Mutating a helical minibinder against the deamidase CheD

The surface that the starting binder covers is made largely of strands and loops, with exposed hydrophobic side chains, several glycines and a scattering of positive charges. It belongs to CheD, a probable chemoreceptor glutamine deamidase from Fundidesulfovibrio, and the 64-residue binder lays two helices across it. All structures and outcomes described here are computed predictions, not experimental measurements.

Target sequence: MLKDILTENPGVALQYLKVSEGGVYLKPTLVQTVLGSCLGAAFHLPGKGIGAFFHAFLPRRDDYGYQDKGPVYKFVDTAIEHVIGEFMRMGVNPRALRVTLLGGSNGLVDERGGVGLKNVEAAYEALSRHRMTPYQVDTGGGKGRRVFFLTSTGEVEVGLLSGAGRLGGPVLKPKAAALWAAARASTGR

Starting binder: METRAEFLAQLRRHMIEDIDEYPREVLEFFRKNPGSDPEFRIQMIADFLNHVRLLAEDFRESME

Backbone model:
Amino acid sequence: MLKDILTENPGVALQYLKVSEGGVYLKPTLVQTVLGSCLGAAFHLPGKGIGAFFHAFLPRRDDYGYQDKGPVYKFVDTAIEHVIGEFMRMGVNPRALRVTLLGGSNGLVDERGGVGLKNVEAAYEALSRHRMTPYQVDTGGGKGRRVFFLTSTGEVEVGLLSGAGRLGGPVLKPKAAALWAAARASTGR
Amino acid sequence: METRAEFLAQLRRHMIEDIDEYPREVLEFFRKNPGSDPEFRIQMIADFLNHVRLLAEDFRESME
């Protein structure tokens, strides 16, 4: 994927996203990030060279001591609302967007209590307020992810990190994905 | 291939910057949320360790 993308798109913009960063990209952009418990979300408008991506640190701004501080992309809820707002200002119906959720791993903790699960829950909650469901989901588990996203085609490549695995934490299953699958069914999937 | 190598080198530099910035985010969270869920704290530390492990693996691959 990466080699082919660079060969086929020699002038593509390159963007690495650090924790709490994001953007809306009106020109073809190859985005890369690394996710642990943080939530990544890729937004693609099919048929256009337009997309967005963010790397959110925490689930919800108002649940923590960050009242009016921090970038909009730091929190899953504000990041989603911001991206949707930007597309709406451009005249795009948010439900035309294909959303891919990524990350939210739970390496050392009980999967029910980890921030990774809470980040995924916040994403589903924010999307459901706009009657949106994810197009693709690769969340949870015990390993970090290296992600590439090409905004022009909407292609996402996920490379799990190759190390010996977790630091001795429990093997995690994405129970949140099962709950959200039920929610997707209720929204007309 | 020179473009791929340049791209990978840029990614490695940004990973180092991310590793430097991530502990500051974690420490700020701890300071602002002194009664926070212990599982959040543990997971944030695990995330940092995972980023360090990735960087070490990337350095190892660059030696080959």

The binder's first helix runs past target Tyr16, Lys18 and Phe57, and its second passes target Ser37, Val34 and Arg146. Each design is made from, and compared with, the best so far, called the working design.

1. Glu25→Leu/Gln43→Glu leaves predicted binding unchanged and is not kept. In the first helix, Leu25 gives up a salt bridge to target Lys74 but touches target Val19 as well as Phe57. In the second, Glu43 loses the glutamine's hydrogen bond to the backbone of target Gly107. Added hydrophobic contact may offset the polar losses.

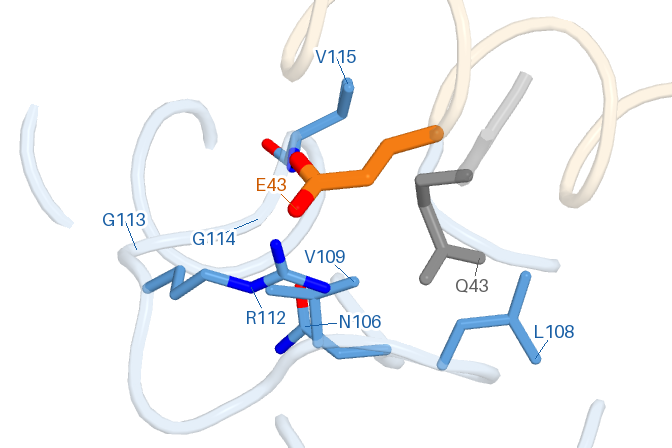
Gln43→Glu is shown near target Asn106, Val109 and Gly114, with the old side chain gray, the new one orange and target residues blue. The close-ups each come from a single predicted structure, whose polar contacts are dashed; a bond that most other predictions lack is treated as absent in the text.

2. His51→Ala/Arg53→Ala gives a large predicted loss and is discarded. The original second-helix side chains rest on target Val34 and Leu167, respectively. Alanine may be too short to reach either, but the mutant cannot be placed reliably on the target, so this remains conjecture.

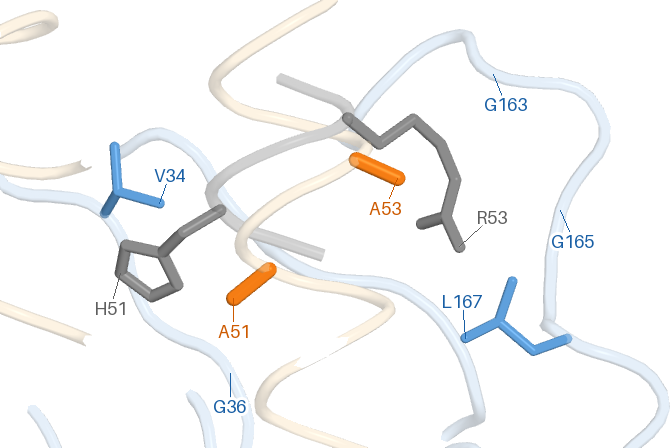
His51→Ala/Arg53→Ala is laid onto the earlier pose beside target Val34 and Leu167.

3. Val26→Leu/Lys32→Pro ranks worse and is also dropped. Binder Val26 originally meets target Phe57, while Lys32 lies against target Tyr66. The mutant has no dependable pose. Proline lacks a backbone amide hydrogen and could disturb the end of the first helix, or the larger leucine could crowd its neighbours.

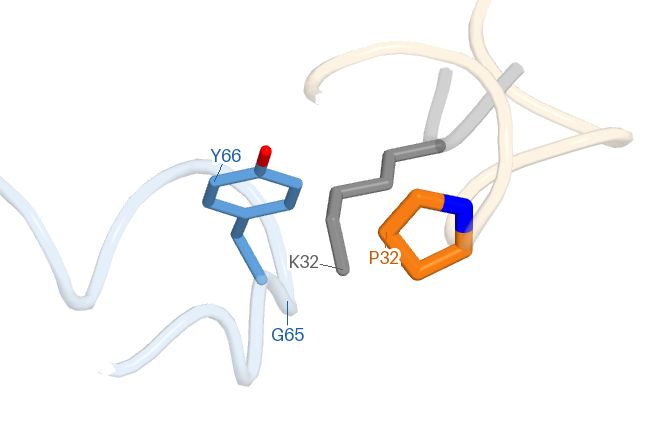
Lys32→Pro appears with target Gly65 and Tyr66.

4. With Gln10→Glu/Leu11→Ile, the ranking is about the same, and the starting sequence stays. Binder position 10 loses a marginal contact with target Leu14. Ile11 keeps target Tyr16 and exchanges Gln32 for Leu14, suggesting that either hydrophobic isomer suits this patch.

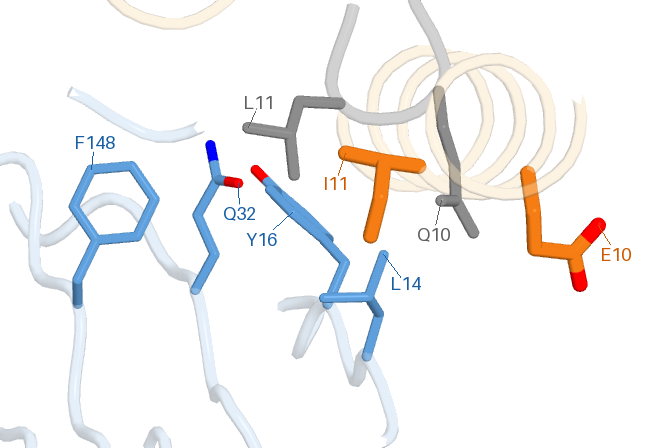
Gln10→Glu/Leu11→Ile is drawn with target Leu14, Tyr16 and Gln32.

5. Glu28→Arg/Arg53→Glu brings no clear predicted change and is set aside. Arg28 loses the glutamate's contact with target Tyr66 and its salt bridge to Lys74, while Glu53 only grazes target Leu167. The binder shifts, however, and its Glu57 and Asp58 form hydrogen bonds to the target's Ser162 backbone and Gln32, respectively. These may compensate.

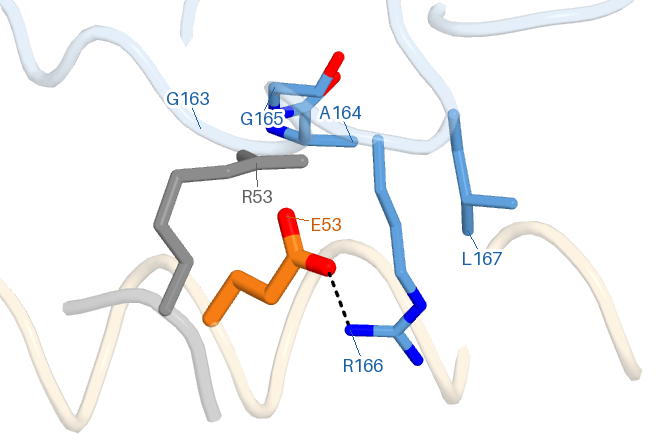
Arg53→Glu is shown along the target loop from Gly163 to Leu167.

6. Asp47→Glu/Asn50→Arg outperforms the starting binder in silico and becomes the working design. In the second helix, Asn50 hardly reaches the target, whereas Arg50 lies against target Gly36, Asn106 and Gly107 and hydrogen-bonds to the backbone and side chain of Ser105. Glu47 still touches target Ser37 but trades the aspartate's hydrogen bonds there for bonding to the Gly107 backbone. Glycine-rich loops leave their backbone accessible, which plausibly suits longer polar side chains, although the two mutations' contributions cannot be separated.

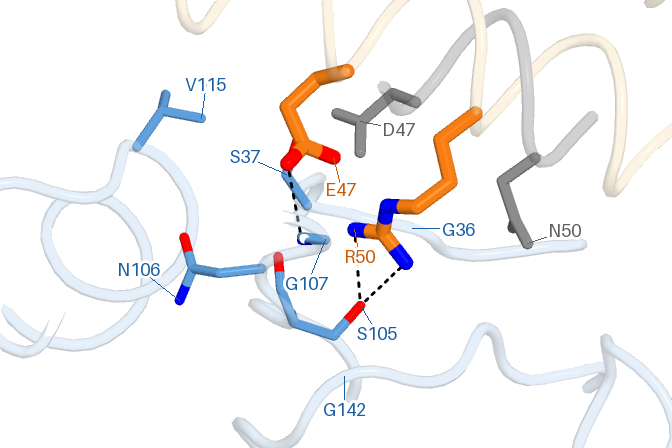
Asp47→Glu/Asn50→Arg appears among target Gly36, Ser37, Ser105, Asn106 and Gly107.

7. Predicted binding is unchanged by His14→Asp/Glu47→Asn, which is not adopted. Asp14 rests on target Tyr16 as the histidine does, and Asn47 preserves both the contact with target Ser37 and the hydrogen bond to Gly107. A negative charge therefore seems unnecessary at binder position 47.

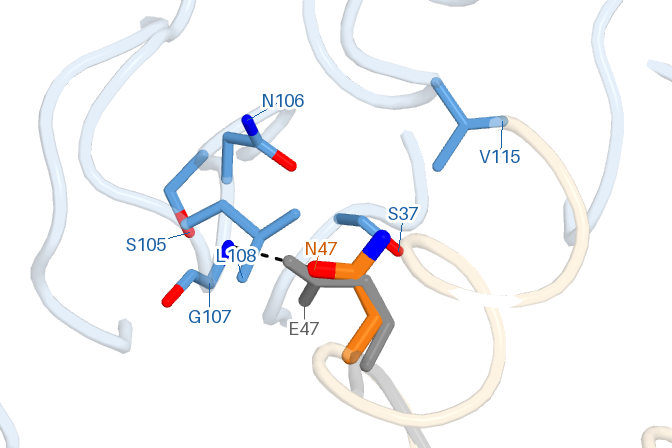
Glu47→Asn is drawn near target Ser37, Asn106 and Gly107.

8. Leu11→Asp/Glu47→Tyr ranks far worse and is rejected. In the working design, Leu11 sits against target Tyr16 and Gln32, and Glu47 meets target Ser37 and Gly107. No reliable pose emerges for the mutant. Aspartate may be costly to bury in place of leucine, and tyrosine may be too bulky for a site that accepts aspartate, glutamate and asparagine.

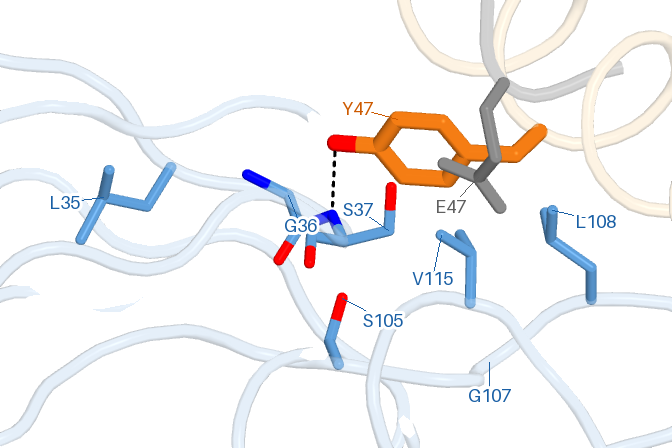
Glu47→Tyr is shown with target Gly36, Ser37 and Gly107.

9. Glu28→Tyr/Asp58→Ile ranks level with the working design and does not replace it. Tyr28 stays on target Tyr66 and adds a hydrogen bond to Asp68. Ile58 forfeits the salt bridge to target Arg146 but still touches that residue and Val34, and also reaches Leu161. This mixed patch appears to accept either charge pairing or hydrophobic contact.

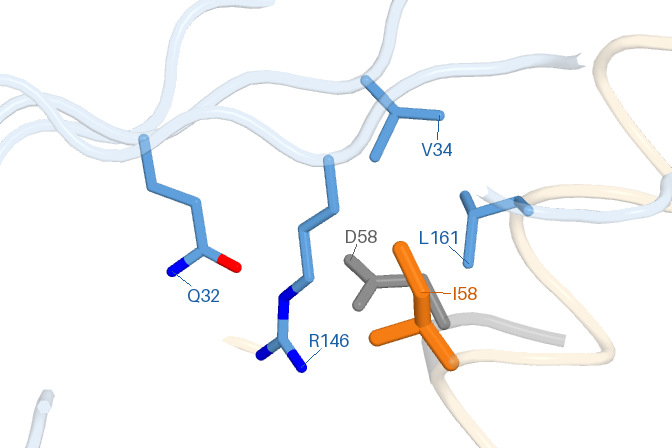
Asp58→Ile appears beside target Val34, Arg146 and Leu161.

10. Glu25→Val/Glu57→Thr sharply reduces predicted binding and is not kept. Val25 retains target Phe57 but loses Val19 and the Lys74 salt bridge. Thr57 only brushes target Leu161 and lacks the glutamate's hydrogen bonds to the backbone of Ser162 and Gly163. Design 1 tolerates losing the same salt bridge, so the other lost contacts are likelier causes. Both new residues are also β-branched, which tends to destabilize helices.

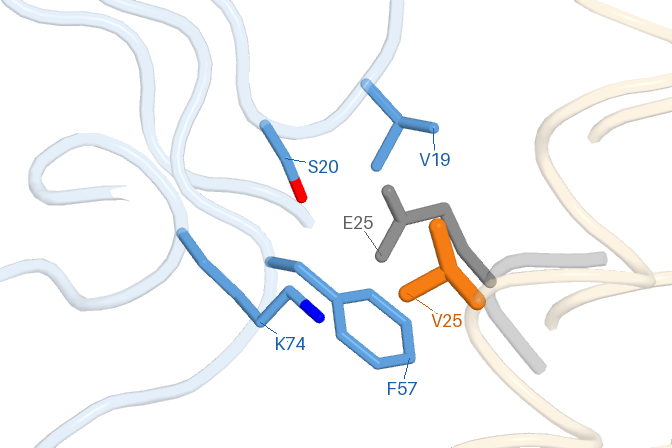
Glu25→Val is drawn with target Val19, Ser20, Phe57 and Lys74.

11. Arg4→Glu/Leu55→Met underperforms in silico, leaving the working design in place. Near the binder's N-terminus, Glu4 keeps the arginine's contacts with target Lys3 and Leu6. In the second helix, Met55 makes only glancing contact with target Val34, against which leucine sits well. That looser fit may explain the loss.

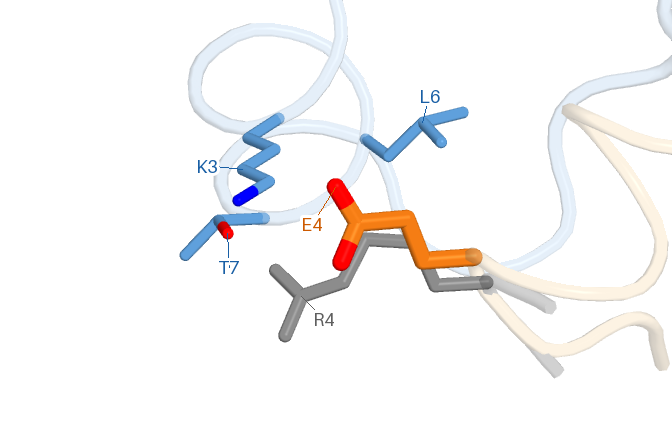
Arg4→Glu is shown near target Lys3, Leu6 and Thr7.

12. Arg4→Glu/Phe7→Glu produces neither a clear predicted gain nor a loss, and is left behind. Glu4 now has no lasting target contact, and Glu7 gives up the phenylalanine's packing against target Leu2, Leu6, Leu14 and Leu30. This end of the interface seems to contribute little. The tolerance of Glu4 here also points toward Met55 in design 11, without proving it responsible.

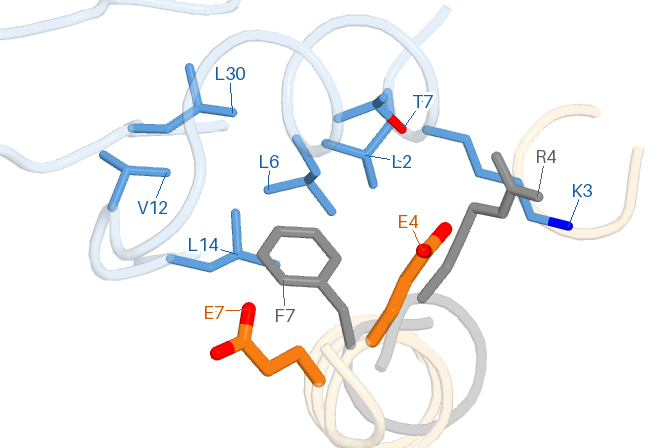
Arg4→Glu/Phe7→Glu appears with target Leu2, Lys3, Leu6, Leu14 and Leu30.

13. Pro23→Asn/Ile45→Val yields a large predicted gain, and both mutations enter the working design. Neither position touches the target consistently before or after, so direct contacts do not explain the result. Elsewhere, binder Glu21 and Tyr22 gain contacts with target Val19 and Cys38, respectively, while some near the binder's N-terminus disappear. Removing a proline from within the first helix may let it settle better, though the smaller residue at 45 could also matter.

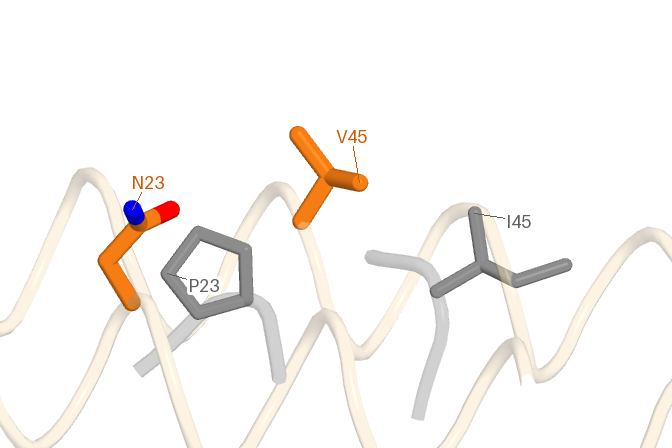
Pro23→Asn/Ile45→Val is shown with no target residue near enough to draw.

14. Predicted binding is improved by Met15→Phe/Ala56→Glu, and the pair is carried forward. Neither old side chain holds a steady target contact in the preceding pose. Phe15 now meets target Tyr16, pairing aromatic rings, and Glu56 hydrogen-bonds to the backbone of target Gly169. The pose also shifts, bringing binder Arg12, Ile19 and Phe48 against target Val171, Leu172 and Leu179, respectively. The gain may owe something to this wider contact with the target's C-terminal segment.

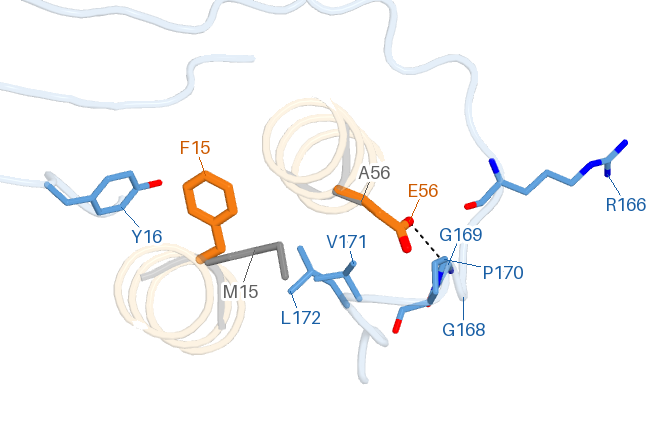
Met15→Phe/Ala56→Glu is drawn near target Tyr16, Gly169 and Val171, with the old binder laid onto the new pose.

15. His51→Phe/Glu61→Arg ranks far worse and is discarded. His51 lightly touches target Val34 and His55, whereas Phe51 lies against target Val19 and Val34. Arg61 reaches target Leu160 and Leu161 but loses the salt bridge to Arg146, and the contacts of binder Arg12 with target Val171 and binder Phe15 with target Tyr16 disappear. Repulsion from target Arg146 is a plausible cause, as is displacement by the larger ring.

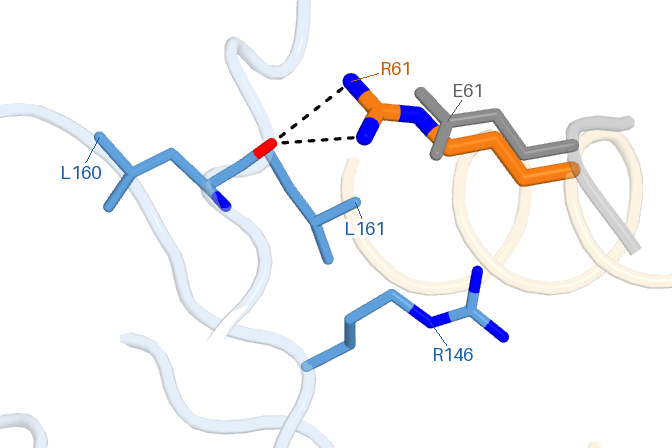
Glu61→Arg appears beside target Arg146, Leu160 and Leu161.

The best overall is design 14, which carries Met15→Phe/Pro23→Asn/Ile45→Val/Asp47→Glu/Asn50→Arg/Ala56→Glu. It ranks far better than the start, and its interface is predicted with confidence. In this pose, binder Asn23 and Val45 also touch the target, both at Leu179.

Final binder: METRAEFLAQLRRHFIEDIDEYNREVLEFFRKNPGSDPEFRIQMVAEFLRHVRLLEEDFRESME

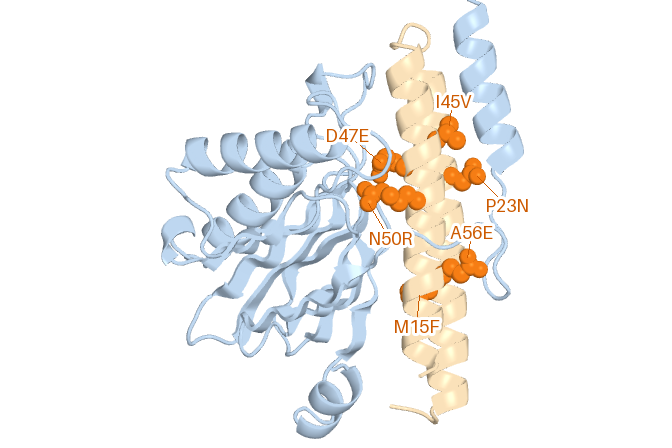
The whole final complex is shown with the target pale blue, the binder pale orange and the side chains that differ from the start as orange spheres.

The predictions favor a binder that covers the target's hydrophobic patches and offers polar side chains to its exposed loop backbone. On the first helix, this means aromatic residues at 15, 22 and 29, facing target Tyr16, Phe57 and Tyr64, respectively. On the second, it means a modestly sized polar residue at 47, arginine at 50 for the target's Ser105 loop, leucine at 55 against target Val34, and glutamates at 56, 57 and 61 for target Gly169, Ser162 and Arg146. Hydrophobic residues at binder positions 19, 45 and 48 extend the modelled interface onto the target's C-terminal segment, while positions 7, 28 and 58 appear permissive.

Because the mutations come in pairs, individual preferences remain inferences. With that caution, the predictions disfavor proline at binder position 23 or 32, a charge at 11, a bulky ring at 47, short β-branched residues at 25 and 57, alanine or phenylalanine in place of His51, and a positive charge at 61 beside target Arg146.